# Reshaping an antibody against a bacterial BRCT domain

The target, a bacterial BRCT domain-containing protein: MKDSYLVSDIFDNLSFVFTGSLEKLKRNDAKNIVELNGGRVSSSVSKNTSFLVAGSSAGSKLKKAQELGVKVITEFDFLKMIENE

The starting antibody Fv: VH: DVQLVESGGGLVQPGGSRKLSCAASGFDFEYYAMHWVRQAPEMGLEWVAYILGAGDGTYYGDTVKGRFTISRDNPKNTLFLQMTSLRSEDTAMYYCARLNNTPTTFSRGLAYWGQGTSVTVSS VL: NIMLTQSPSSLAVSAGERVTMSCKSTQSLLYSVFGKNFLAWYQQKPGQSPKLLIYWGSNRASGVPDRFTGSGSGTDFTLTINSVQPEDLAVYYCHQRRRLRTFGGGTKLEIK

The predicted pose of the binder on its target:
Amino acid sequence: MKDSYLVSDIFDNLSFVFTGSLEKLKRNDAKNIVELNGGRVSSSVSKNTSFLVAGSSAGSKLKKAQELGVKVITEFDFLKMIENE
Amino acid sequence: DVQLVESGGGLVQPGGSRKLSCAASGFDFEYYAMHWVRQAPEMGLEWVAYILGAGDGTYYGDTVKGRFTISRDNPKNTLFLQMTSLRSEDTAMYYCARLNNTPTTFSRGLAYWGQGTSVTVSS
Amino acid sequence: NIMLTQSPSSLAVSAGERVTMSCKSTQSLLYSVFGKNFLAWYQQKPGQSPKLLIYWGSNRASGVPDRFTGSGSGTDFTLTINSVQPEDLAVYYCHQRRRLRTFGGGTKLEIK
């Protein structure tokens, strides 16, 4: 898994929230990848959240991200960010 | 506003130990990965280690792996490098450094550097 | 491990001349999703800490004069100084962040 994904500092000072069901990644693996790249994962959305990664059946966190103007991306978008080439 | 100040260098015997510090100010320290980079006399730059903002991920260059430990005290805004089993080739100026980025931008490069602290390993 | 090879190791030129120096990587530094190369250039003047010149292969850092240009992609990168000034006396390092961290060996620029 580590060799399949980017290990860098590209997410330094960035924070992510995951919501809904992910198709490709387990939540714990997604968290670990963010942290391997210098980012943080929180359980709740705030105005300081950099990205909400929305899976299927996204709930109140998606609504809150929209209200706060937090950038919303898909799991596919997230995977493209972390692809190890 | 961003300031990084290294300390703790000096003379040390081969096989000895030394702990370097880097005092940080002017930014929210806990959110940023921190780096150590060294430069032997009249030589090029060598990346030594980096540590994630929360302190839960550490990464080392091959020449120091197993002998050096990077750590941080976020409440005190301080980065550390614990060096053990020191060798003459560890003689260098040691710099701490931070990336240039904001909460909404991907990281760019090591834009903030301290002045360095010198470690000399000699009998 | 990604290794960076810089050439030449040193050169001396007169003020006003155009200088190019090379950094070659053993693996691609291009991150295709962003279209960005994880390659930076640093300037280190005698007795000083390094200063960031170029990030993402070609972007000038704040306060860096227009005469400094970074170019290239993937595995081959070039730093160009279009009209060298006396204050450009320094060693120039490339640095990759695509996979961990690696500096090149440096190119020493002297001004005659």

Heavy- and light-chain residues carry the prefixes H: and L:, and target residues have none. Numbering runs sequentially along each chain.

The site centers on a target loop containing acidic Asp9 and Asp12 and hydrophobic Ile10 and Phe11. The heavy chain also reaches Glu35, Leu36 and Arg40, while the light chain covers Met81 and the C-terminal tail.

All structures and binding outcomes here come from computation, with nothing measured. Each variant is built on and compared with the incumbent, the best design so far.

## H:Y32H + H:G57Y + L:V33F + L:R98L

H:Tyr32 lies against Asp12 and hydrogen-bonds to Asn13, while H:Gly57 has no lasting contact. L:Val33 touches Lys80, and L:Arg98 forms a salt bridge with Glu85. Together, the swaps are predicted to boost binding greatly, and the variant becomes the incumbent.

H:His32 stays against Asn13, and L:Leu98 trades the salt bridge for a brush with Leu6 and Ser8. H:Tyr57 now covers Glu35 and Leu36, and L:Phe33 spans Asp77, Lys80 and Met81. The new rings probably help by burying more surface, though no swap can be credited individually.

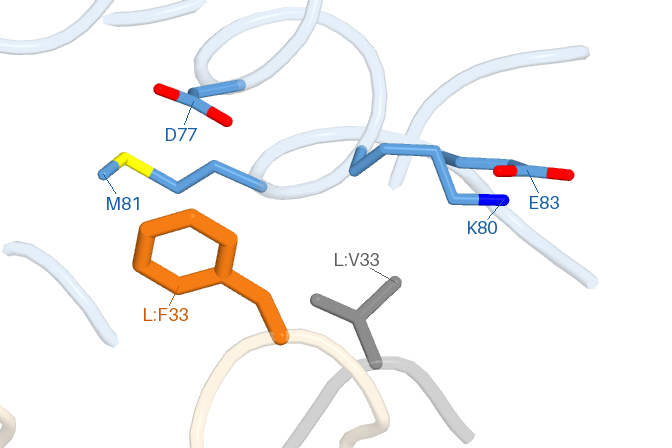
L:V33F beside Asp77, Lys80 and Met81, with the old side chain gray, the new one orange and target residues blue. Each close-up shows one of several predicted models, with close polar atoms joined by dashes; some don't hold up in repeat predictions, and the text doesn't count them.

## H:Y50L

H:Tyr50, in CDR-H2, only grazes Val7, Ser8 and Asp9. With leucine here, the design is far less likely to bind, by the model.

H:Leu50 makes no steady contact. So small a loss hardly explains the result; the ring may support neighboring loops.

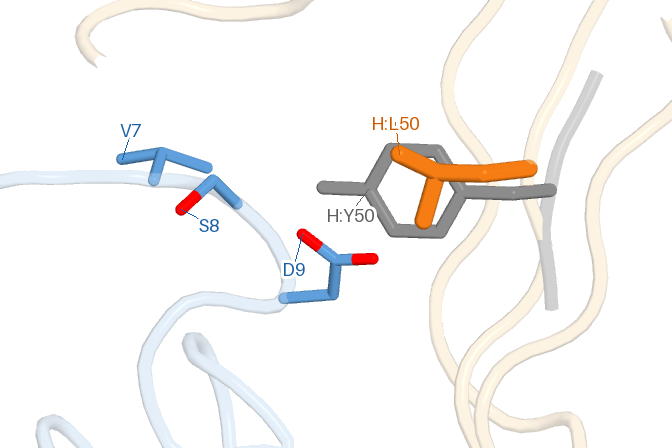
H:Y50L near Val7, Ser8 and Asp9.

## H:L99N + H:P103Y + L:Y31A

In CDR-H3, H:Leu99 rests on Asp9 and Asp12, and the H:Pro103 backbone bonds to Ser50. L:Tyr31 covers Leu6, Ile10 and Met81 and hydrogen-bonds to the Met81 backbone. This combination is predicted to diminish binding sharply.

H:Asn99 bonds to Asp9, and H:Tyr103 adds Asn48 while keeping the Ser50 bond. L:Ala31 loses hold of the target, and uncovering that hydrophobic patch plausibly outweighs the gains.

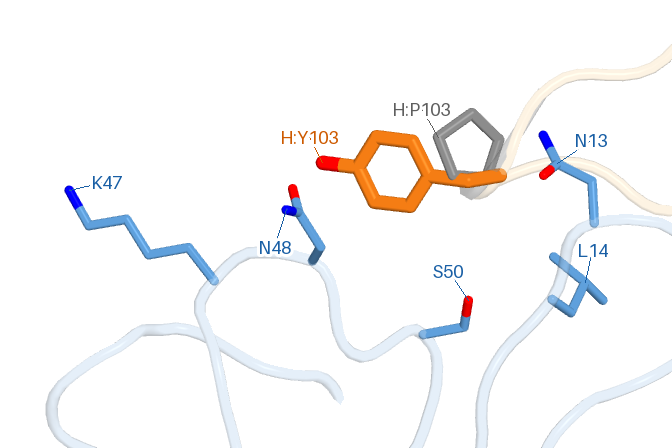
H:P103Y near Lys47, Asn48 and Ser50.

## L:Y31F

This swap removes only the hydroxyl from L:Tyr31, the CDR-L1 residue bonded to the Met81 backbone. By the model, the variant is less likely to bind.

L:Phe31 still covers Ile10 and Met81, but the hydrogen bond and Leu6 contact disappear. The hydroxyl likely anchors the ring on the patch.

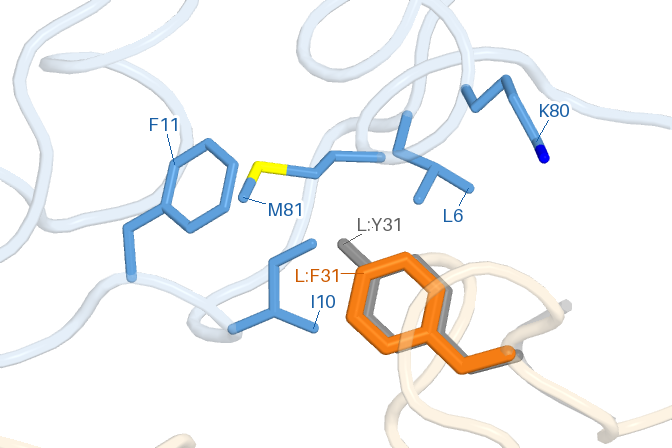
L:Y31F among Leu6, Ile10 and Met81.

## H:H32K + H:Y59F + H:S107Y + L:Y31F

H:His32 touches Asn13, H:Tyr59 meets Val7 and bonds to the Leu36 backbone, and H:Ser107 skims Asp9 and Ile10. L:Tyr31 holds the Met81 patch. Changing them together is predicted to diminish binding severely.

The model cannot place this variant reliably, so its contacts are unknown. Losing the tyrosine hydroxyls and crowding the central loop are possible causes.

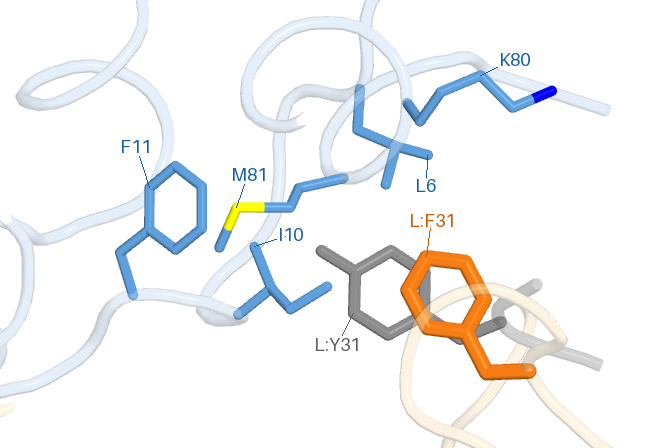
L:Y31F, one of this variant's swaps, with Leu6, Ile10 and Met81.

## H:Y50V + H:Y57R + L:Y31F + L:F33Y

H:Tyr50 borders Ser8, H:Tyr57 covers Glu35 and Leu36, L:Tyr31 bonds to Met81, and L:Phe33 spans Asp77, Lys80 and Met81. The resulting variant is much less likely to bind, by the model.

H:Val50 falls out of reach, and H:Arg57 touches Leu36 without pairing with Glu35. Both light-chain rings keep their packing, but the Met81 bond goes. Positions that proved sensitive alone, H:50 and L:31, are the likeliest sources of the drop.

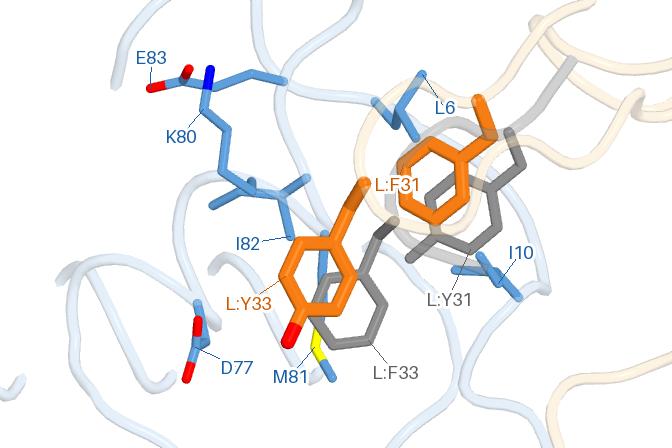
L:Y31F + L:F33Y near Ile10, Asp77, Lys80 and Met81.

## H:Y50S + L:R97Q + L:L98R

H:Tyr50 grazes the central loop. In CDR-L3, L:Arg97 forms a salt bridge with Asp9, and L:Leu98 brushes Leu6 and Ser8. These swaps are predicted to diminish binding.

Neither H:Ser50 nor L:Gln97 holds a contact, and the restored L:Arg98 approaches Glu85 without regaining its salt bridge. Removing a positive partner from Asp9 probably contributes.

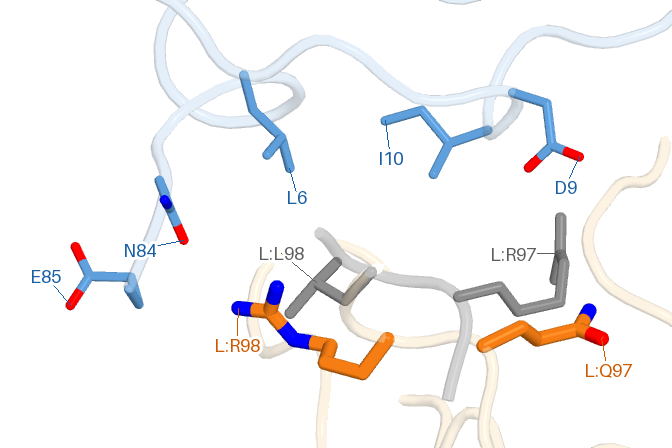
L:L98R + L:R97Q with Leu6, Asp9, Asn84 and Glu85.

## L:R99W

L:Arg99 hydrogen-bonds to Asn84 in the target's tail. Tryptophan leaves the design far less likely to bind, by the model.

L:Trp99 settles against Val7 instead, while H:Phe106 loses Met81 and L:Phe33 loses Asp77. A flexible, positive side chain may suit this acidic neighborhood better than a bulky ring.

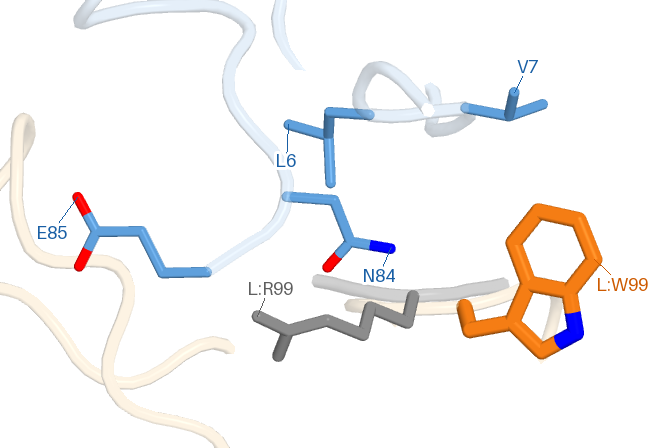
L:R99W with Leu6, Val7, Asn84 and Glu85.

## H:Y59R + L:F33D + L:L98F

H:Tyr59 contacts Val7 and Leu36, L:Phe33 lies across Asp77, Lys80 and Met81, and L:Leu98 sits near Leu6. The prediction is that binding diminishes greatly.

No dependable pose emerges, so any explanation is tentative. Charges replace rings at hydrophobic contacts, and L:Asp33 could also repel Asp77.

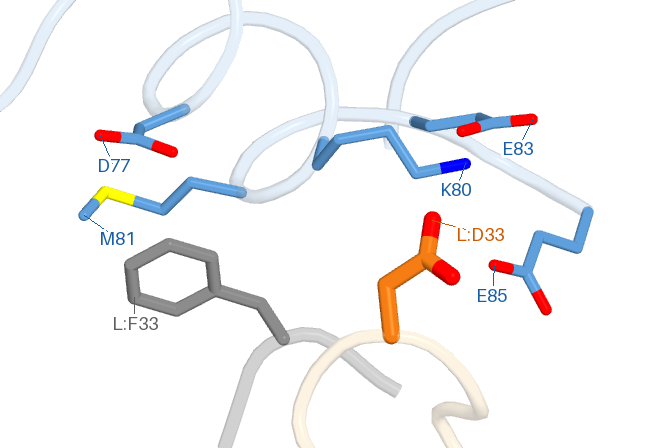
L:F33D near Asp77, Lys80 and Met81, with the variant overlaid on the incumbent's pose.

## H:F106L

H:Phe106 reaches from CDR-H3 to Phe11, Leu14 and Met81. Leucine in its place is predicted to diminish binding.

H:Leu106 merely skims Ile10. Although hydrophobic, it seems to lack the reach and flat face needed to fill this spot.

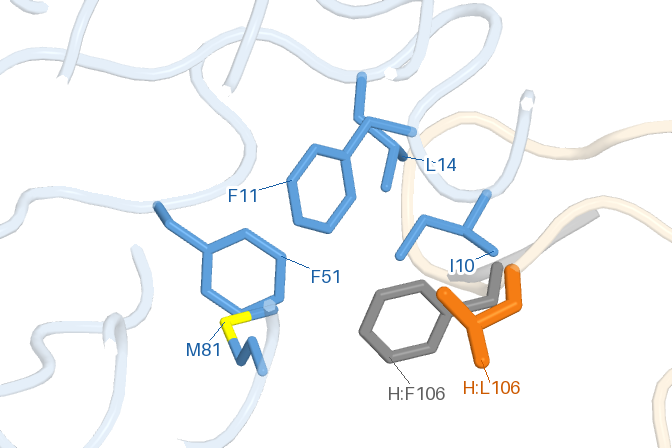
H:F106L among Ile10, Phe11, Leu14 and Met81.

## L:S32K

L:Ser32 hydrogen-bonds to Glu85, the target's last residue. With lysine, the design is more likely to bind, by the model, and takes over as incumbent.

L:Lys32 lies along Glu85, and its backbone bonds to Asn84, as does that of L:Leu30. L:Arg99 shifts from Asn84 to Leu6. No salt bridge appears, so the gain may reflect the backbone bonds and a general attraction to the acidic tail.

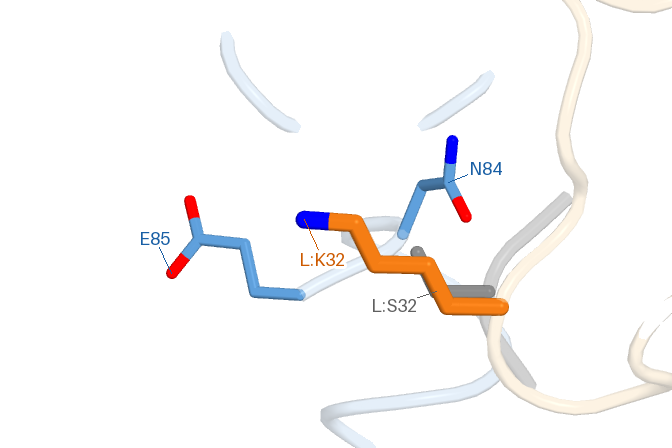
L:S32K beside Asn84 and Glu85.

## H:S107T + L:Y31L + L:F38T + L:R101L

H:Ser107 skims Asp9 and Ile10, L:Tyr31 holds the Met81 patch, L:Phe38 rests on Ile10, and L:Arg101 pairs with Asp9. The set is predicted to diminish binding steeply.

H:Thr107 gains packing on Ile10 and Asp12, but L:Leu31 hardly reaches the target, and L:Thr38 and L:Leu101 disengage. The backbone bonds to Asn84 also vanish. Losing both aromatic cover and a salt bridge is probably too much to offset.

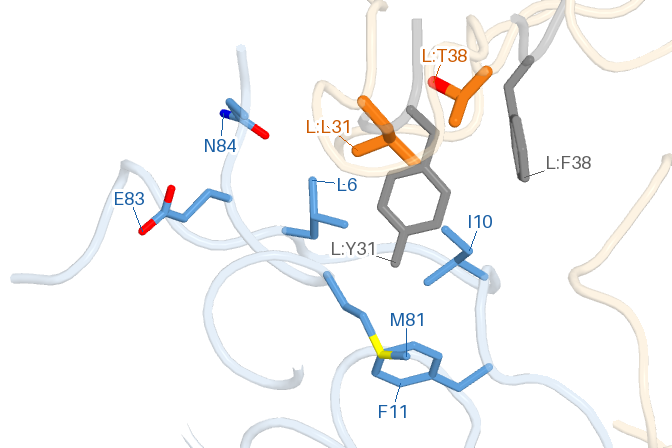
L:Y31L + L:F38T near Leu6, Ile10 and Met81.

## H:H32W + H:L52I + H:S107W + L:Y31I

H:His32 touches Asn13, H:Leu52 runs along Leu36 to Gly38, H:Ser107 borders Asp9 and Ile10, and L:Tyr31 covers Leu6, Ile10 and Met81. By the model, this variant is much less likely to bind.

The tryptophans find no new partners, H:Ile52 keeps only Gly38, and L:Ile31 leaves the patch for Asn84. The added bulk apparently does little to replace the lost packing.

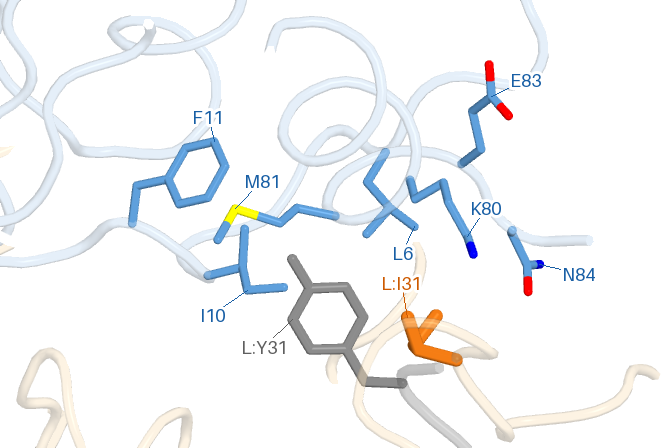
L:Y31I with Leu6, Ile10, Met81 and Asn84.

## H:E30D + H:A33S + H:G53W

In CDR-H1, the backbones of H:Glu30 and H:Ala33 bond to Arg40 and Asp12, respectively. H:Gly53, in CDR-H2, barely meets Arg40. The swaps are predicted to boost binding, making this the new incumbent.

H:Asp30 loosens its hold on Arg40, but H:Trp53 lies against that arginine and bonds to the Gly39 backbone. H:Ser33 adds a side-chain bond to Asp12. Indole suits an arginine and a hydroxyl suits a carboxylate, so either or both could explain the gain.

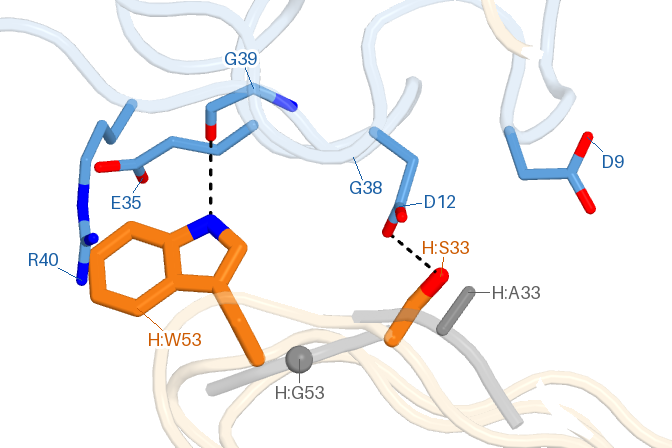
H:G53W + H:A33S with Asp12, Gly39 and Arg40.

## H:T102D + H:F106M + L:R97K

H:Thr102 grazes Asp12, Asn13 and Leu14, and H:Phe106 now nestles against Phe11, Leu14 and Phe51. L:Arg97 bonds to Ser8 and pairs with Asp9. This variant is far less likely to bind, by the model.

H:Asp102 stays peripheral, H:Met106 only brushes Ile10, and L:Lys97 loses the salt bridge despite keeping the charge. Both the vacated hydrophobic cluster and the looser grip on Asp9 likely matter.

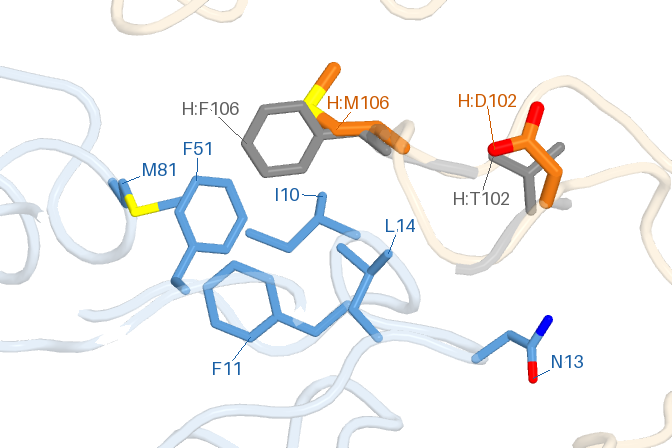
H:F106M + H:T102D near Phe11, Asn13, Leu14 and Phe51.

## H:Y50L + L:Y31N + L:F33G

H:Tyr50 now rests on Asp9, L:Tyr31 covers Leu6, Ile10 and Met81, and L:Phe33 lies on Asp77 and Met81. Replacing these rings is predicted to diminish binding substantially.

H:Leu50 retains Asp9, and L:Gly33 makes a backbone bond to Lys80. L:Asn31 preserves the Met81 bond but loses Leu6 and Ile10. Hydrogen bonds seem a poor substitute for aromatic packing here, although H:Y50L was already costly alone.

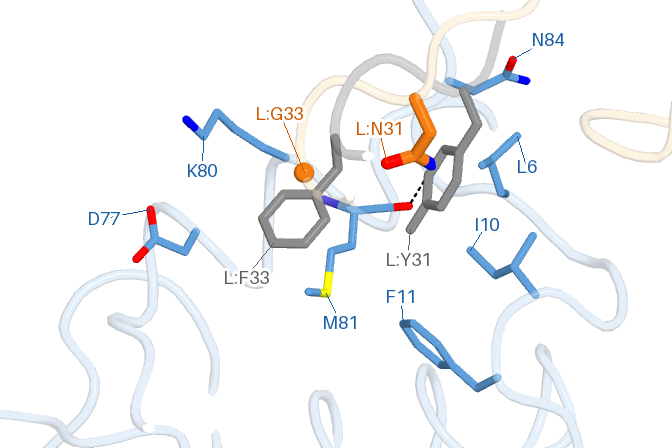
L:Y31N + L:F33G near Leu6, Ile10, Asp77 and Met81.

## H:F106N

H:Phe106 occupies the cluster of Phe11, Leu14 and Phe51. Asparagine makes the design less likely to bind, by the model.

H:Asn106 bonds to the Ile10 backbone but leaves the cluster, as leucine and methionine did. That pattern suggests the position needs a ring.

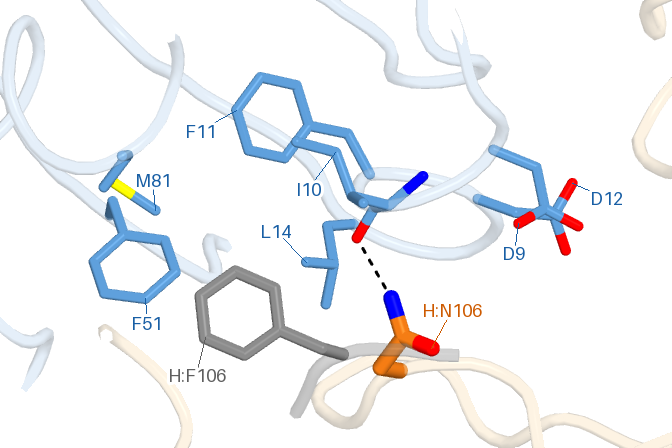
H:F106N with Ile10, Phe11, Leu14 and Phe51.

## H:Y31D

On the heavy chain, H:Tyr31 leans against Arg40. Aspartate is predicted to leave binding about the same, and the incumbent stays.

H:Asp31 forms a salt bridge with Arg40, which appears to be an even trade for the ring's packing.

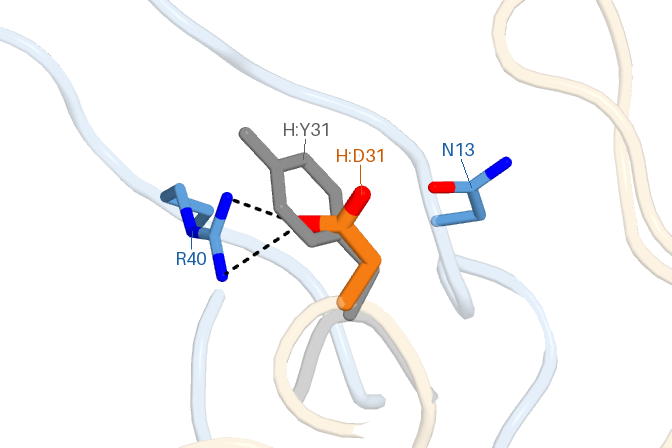
H:Y31D beside Asn13 and Arg40.

## The final design and the target's preferences

The best design carries H:E30D + H:Y32H + H:A33S + H:G53W + H:G57Y + L:S32K + L:V33F + L:R98L. By the model, it is far more likely to bind than the starting antibody, and its interface is confidently placed.

Its sequence: VH: DVQLVESGGGLVQPGGSRKLSCAASGFDFDYHSMHWVRQAPEMGLEWVAYILWAGDYTYYGDTVKGRFTISRDNPKNTLFLQMTSLRSEDTAMYYCARLNNTPTTFSRGLAYWGQGTSVTVSS VL: NIMLTQSPSSLAVSAGERVTMSCKSTQSLLYKFFGKNFLAWYQQKPGQSPKLLIYWGSNRASGVPDRFTGSGSGTDFTLTINSVQPEDLAVYYCHQRLRLRTFGGGTKLEIK

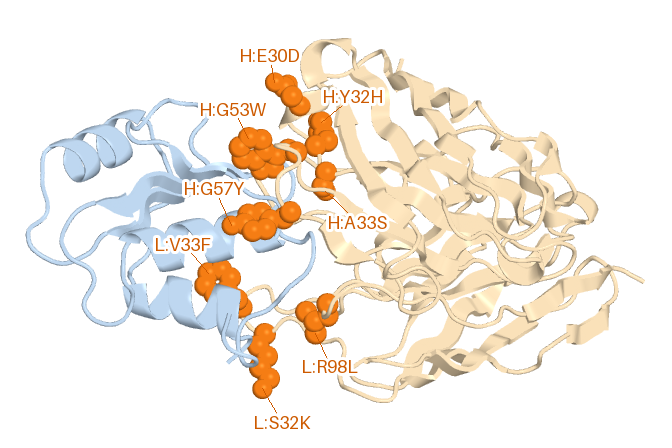
The final complex, with the target pale blue, the binder pale orange and side chains that differ from the start as orange spheres.

The predictions favor aromatic cover on the target's hydrophobic patches: phenylalanine at H:106 for Phe11, Leu14 and Phe51, and tyrosine at L:31 for Leu6, Ile10 and Met81, hydroxyl included. Tyrosine is also preferred at H:50, despite its modest contacts. Rings at H:53, H:57 and L:33 extend the interface, though each arrived with other swaps.

Around the acidic residues, the favored designs offer arginines at L:97 and L:101 to Asp9, serine at H:33 and asparagine at H:101 to Asp12, and lysine at L:32 to the tail. Beside Arg40, H:31 accepts either tyrosine or aspartate.

The predictions argue against shrinking the key rings, taking positive partners away from Asp9, or replacing L:Arg99 with tryptophan. Added bulk looks most promising where a small residue leaves target surface uncovered.